Interviewer: The target is an ABC transporter substrate binding protein from an unclassified Bradyrhizobium, possibly just one domain: MAKGSPNALLVINDATIIDMRERIASLALSHRIPVFSSIPEMTDVGGIVGYGTPRADLYRRSAYYVKRILDGAQPADLAVEQPTRIELSIDLKTAKALGITIPDTLLARADRVIE

The starting design is a 64-residue minibinder: SPEYSLDDFSEEQQDIFFEIAEKNGMIIVPSEGGILVFVGPDDPEYERYAADYYERYRRRRRRR

Where do they meet?

Designer: The binder's first helix lies against a largely hydrophobic surface that includes target F36, V49, Y51 and L106. Its second strand and an adjoining loop form backbone hydrogen bonds with target A8, L10 and I12. All structures and binding changes here are computed predictions, not measurements.

Interviewer: The first trial mutates the binder with Q13E, K23R, M26L and E55A. What happens?

Designer: It ranks lower than the parent, the best design so far. Binder Q13 hydrogen-bonds to the backbone of target Y51, and binder K23 rests on target T101 and P103. The variant has no reliable pose, so the cause is unclear.

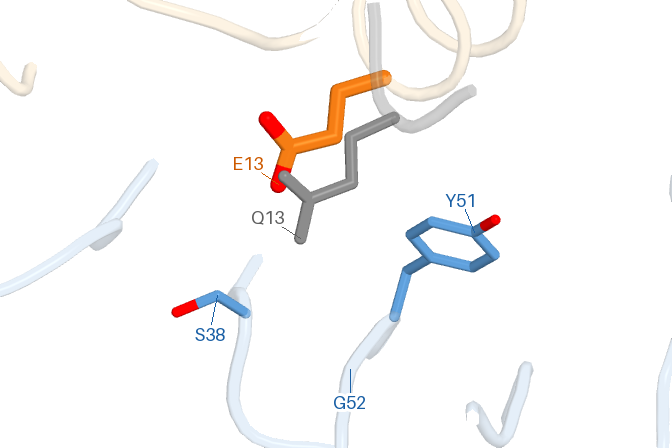
Q13E near target S38, Y51 and G52, with the old side chain gray, the new orange and target residues blue. Only one of the repeated predictions is pictured each time, with dashes for its possible hydrogen bonds; the description keeps to bonds found in a majority of the models.

Interviewer: What about I20E and N24M?

Designer: They rank far lower, with no dependable placement. Binder I20 sits against target F36, V49 and L106, where burying a charge is probably costly. Methionine also cannot reproduce binder N24's hydrogen bond to the backbone of target T101.

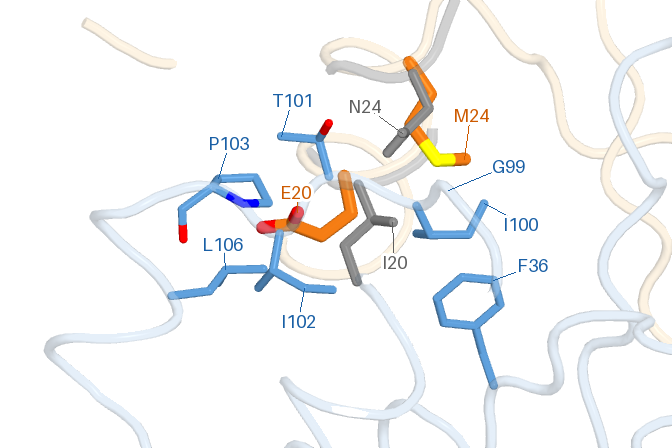
N24M and I20E on the parent's pose, with target F36, I100, T101 and L106.

Interviewer: And F9S, N24Q, I35M and V39D?

Designer: This variant ranks far lower, and its position is uncertain. Serine removes the ring covering target L10, I12 and S38, while binder I35, against target L9, changes shape. No single mutation can be blamed.

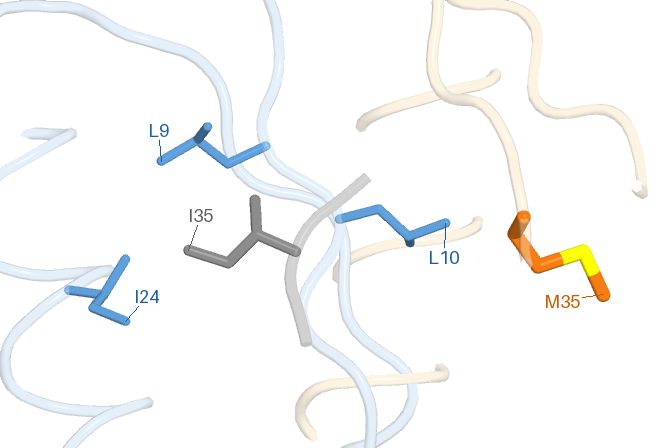
I35M on the parent's pose, with target L9, L10 and I24.

Interviewer: How do N24R, M26L, I35L and F38V fare?

Designer: Far lower, again without a trustworthy pose. Valine may be too short to replace binder F38 against target A8, L10 and F36, and arginine may fit poorly beside target I100 and T101.

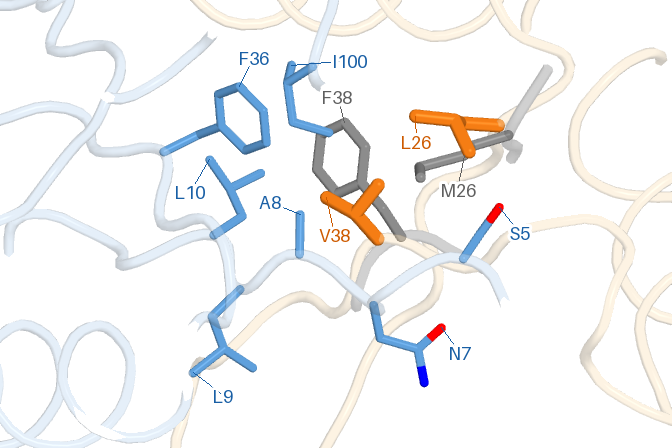
F38V and M26L on the parent's pose, with target A8, L10, F36 and I100.

Interviewer: Next come I16V, F38M and D43M.

Designer: These rank higher and give us a new parent. Binder V16 keeps target Y51 and L106 but loses L88. Binder M38 retains target F36 without the backbone bond to A8, and binder M43 gives up a hydrogen bond to target N7. These thinner contacts don't explain the gain.

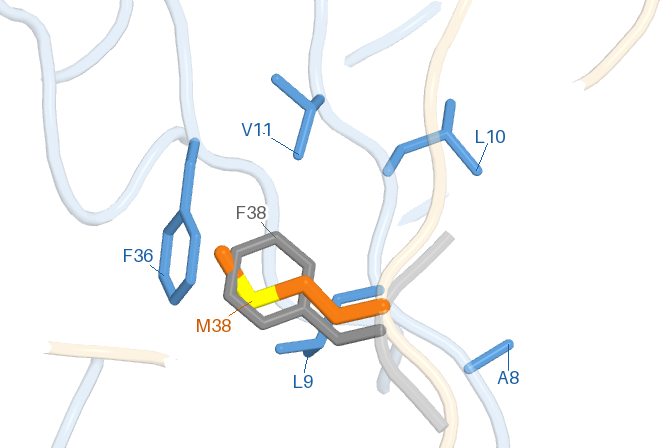
F38M with target A8, L9, L10, V11 and F36.

Interviewer: What do E19M, M38I and M43L do?

Designer: The design ranks far lower. Binder M19 still meets target P103 and L106 but loses glutamate's hydrogen bond to T105. Binder residue 38 leaves target F36 for L9 and V11, suggesting that branched isoleucine seats the strand differently.

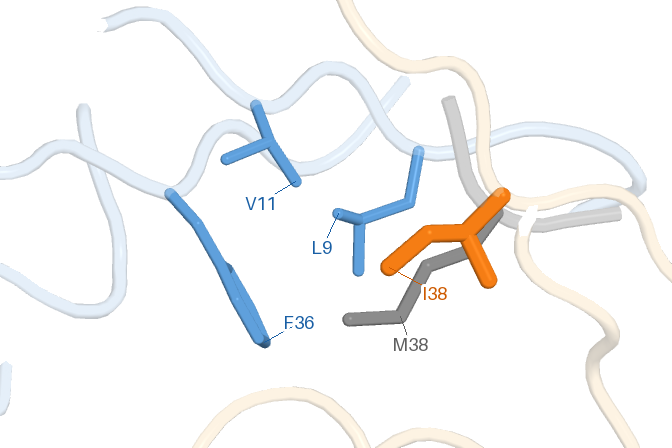
M38I with target L9, V11 and F36.

Interviewer: And L6I, K23A, I27V and V37P?

Designer: Together they rank far higher, and all are carried forward. Binder A23 keeps target P103 but drops T101, while binder P37 brushes target P6, A8 and L9. Binder M26 gains target A8, and binder L36 gains target I12. Proline may hold the strand in a favorable shape, though its effect isn't isolated.

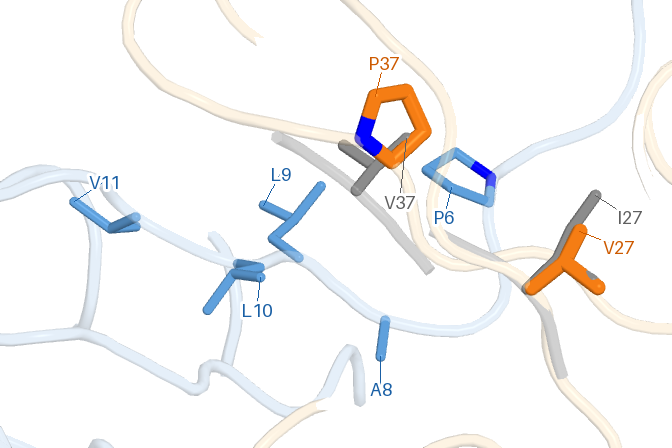
V37P and I27V with target P6, A8, L9, L10 and V11.

Interviewer: What follows from E3P, E22D and M26L?

Designer: A far lower ranking. Only binder residue 26 has steady contacts, adding target P6 and L9 to N7 and A8. The pose shifts, however, and binder F9 and F17 both leave target L10, which may outweigh that gain.

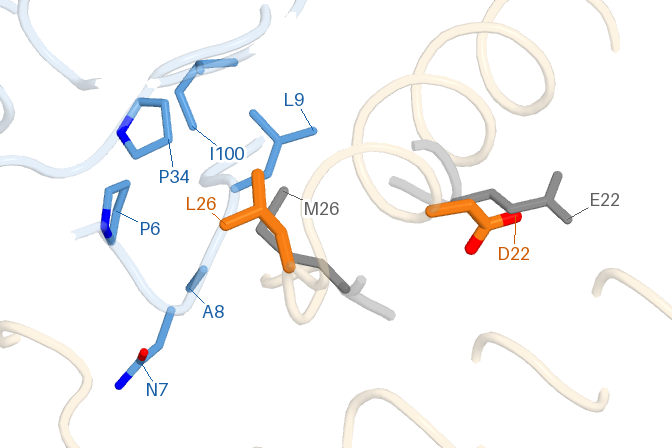
M26L and E22D with target P6, N7, A8 and L9.

Interviewer: How about I6A, F9L, Q13Y and I35G?

Designer: That trial ranks lower. Tyrosine reaches more surface but forfeits the hydrogen bond to target Y51. Binder L9 keeps only target I12, and glycine removes the side chain lying against target L9 and I24. The added bulk apparently doesn't repay these losses.

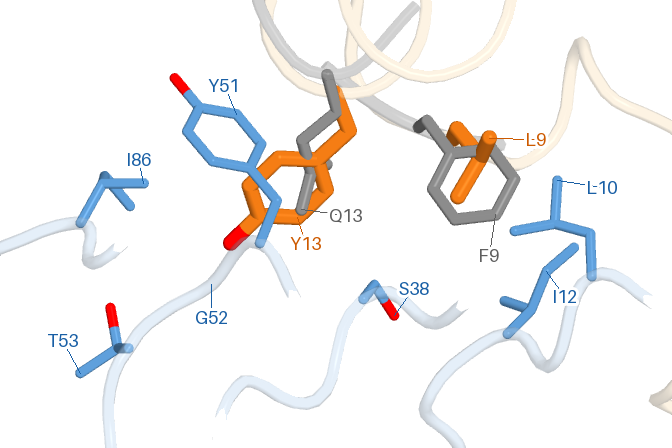
Q13Y and F9L with target L10, I12, S38 and Y51.

Interviewer: And F9L with M38E?

Designer: The pair ranks far lower. In this parent, binder M38 makes backbone bonds with target N7 and A8 and nestles against A8, L9, L10 and F36. Glutamate holds none of these, plausibly because its charge suits that nonpolar patch poorly. The pose moves, and binder L9 only grazes the target.

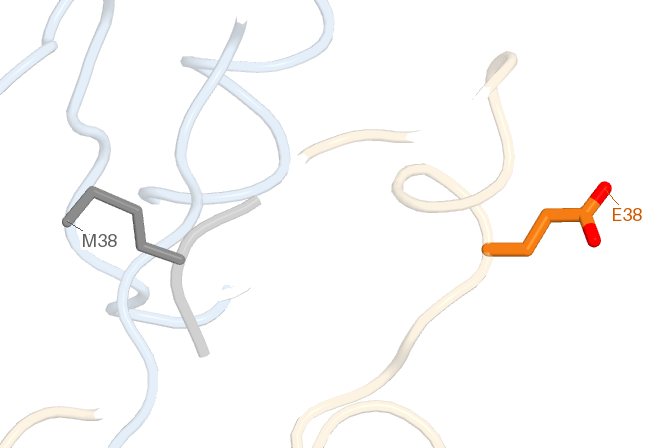
M38E, with the parent laid onto the variant's pose.

Interviewer: Where do P37I and E45P land?

Designer: Far lower. Isoleucine leans on target P6, but elsewhere binder M26, I28 and I35 lose target A8, L10 and I24, respectively. This fits a role for binder P37 in shaping the backbone, although the new loop proline could also be responsible.

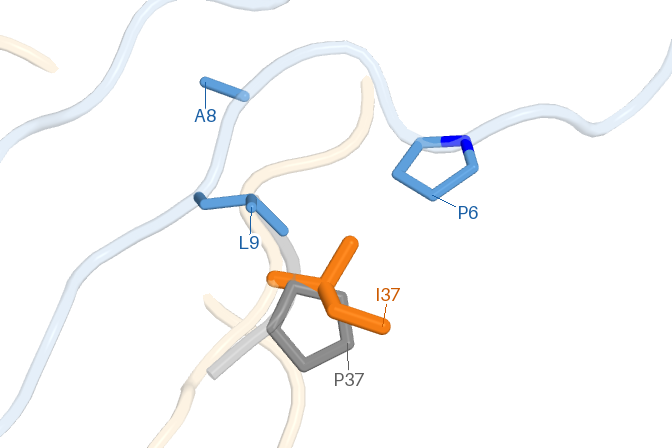
P37I with target P6, A8 and L9.

Interviewer: What of D8N with M26L?

Designer: It ranks far lower. Binder residue 8 stays peripheral, while leucine adds target P6, L9 and I100 in a different pose. Every variant carrying M26L has ranked lower, which hints that flexible methionine fits better, but the mutation never appears alone.

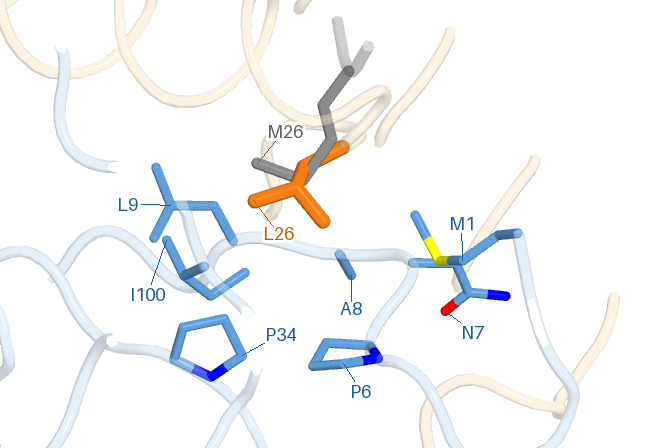
M26L with target P6, N7, A8, L9 and I100.

Interviewer: And E12I with F17L?

Designer: They rank far lower. Isoleucine settles against target Y51, but binder residue 17 loses target F36 and S37, keeping only L10. Leucine probably cannot span the surface that the ring covers.

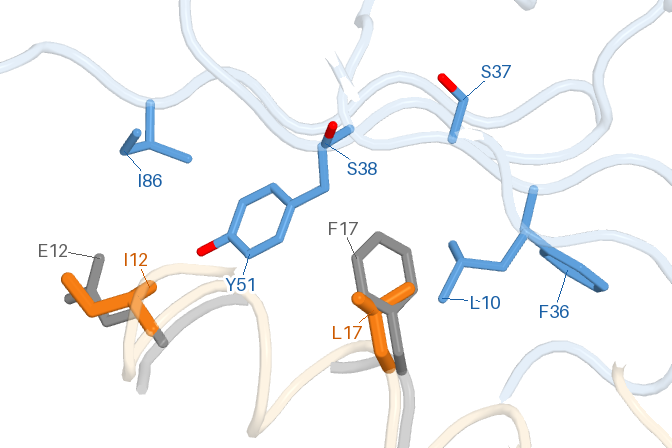
F17L and E12I with target L10, F36, S37 and Y51.

Interviewer: How do A23Y, I35Y and M38W compare?

Designer: Far lower than the parent. Binder Y23 adds target T101, but binder Y35 loses target L9, and the tryptophan finds no stable contact. The pose shifts, perhaps because the strand cannot accommodate those larger rings.

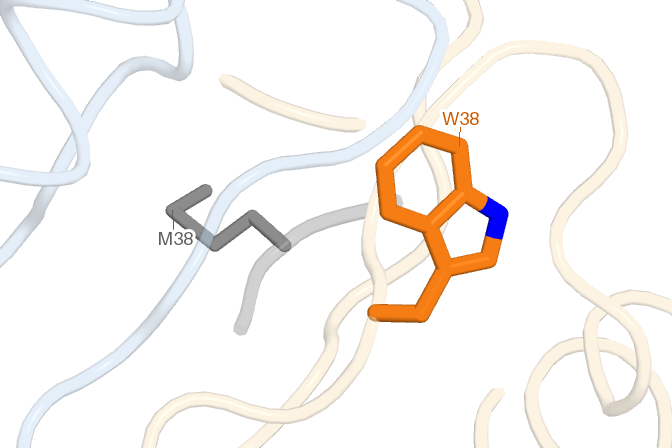
M38W, with the parent laid onto the variant's pose.

Interviewer: What about F18Y and E45D?

Designer: This pair ranks higher and becomes the parent. Binder residue 18 has no lasting contact before or after, and aspartate loses a glancing touch with target A2. The contacts offer no explanation.

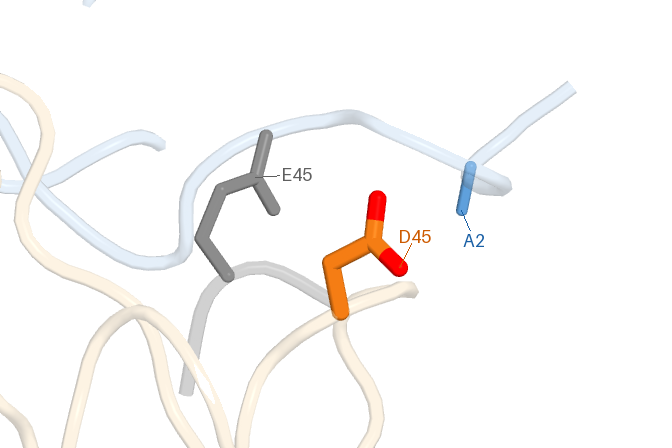
E45D with target A2.

Interviewer: And S5N, F9Y, A23G and M43Y?

Designer: The combination ranks lower. Binder Y9 preserves phenylalanine's contacts and binder Y43 adds target P6. However, glycine loses target P103 and may loosen the helix, while binder L36 slips off target I12.

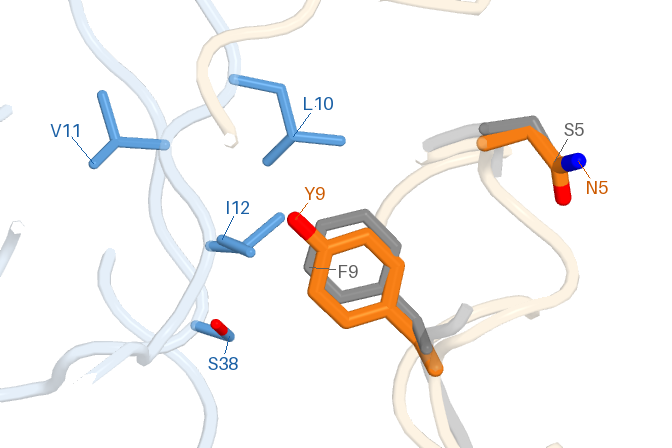
F9Y and S5N with target L10, V11, I12 and S38.

Interviewer: Which design is best overall?

Designer: The one carrying L6I, I16V, F18Y, K23A, I27V, V37P, F38M, D43M and E45D. It ranks far higher than the start, with a confidently predicted interface: SPEYSIDDFSEEQQDVFYEIAEANGMVIVPSEGGILPMVGPDMPDYERYAADYYERYRRRRRRR

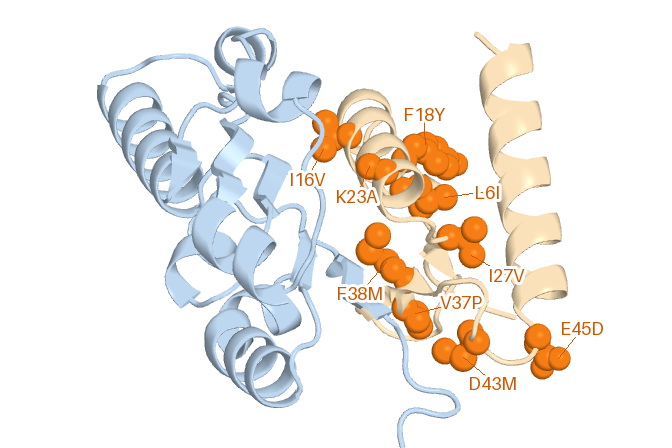
The final complex, with the target pale blue, the binder pale orange and changed side chains as orange spheres.

Interviewer: So what does this target want from a binder?

Designer: The predictions favor a paired strand beside a hydrophobic helix face. Binder G34, L36 and M38 make backbone bonds to target I12, L10, A8 and N7. Around those bonds, the favored binder has an aliphatic residue at 35, proline at 37 and flexible methionines at 26 and 38.

Aromatic rings at binder 9 and 17 cover target L10, while nonpolar binder V16 and I20 meet target L106 and small binder A23 meets target P103. Polar binder Q13, E19 and N24 supply hydrogen bonds to target Y51, T105 and T101, respectively.

The predictions disfavor designs with negative charge at binder 20 or 38, leucine at 9, 17 or 26, or glycine or a bulky ring at 35. Because the mutations come in groups, each preference remains an inference.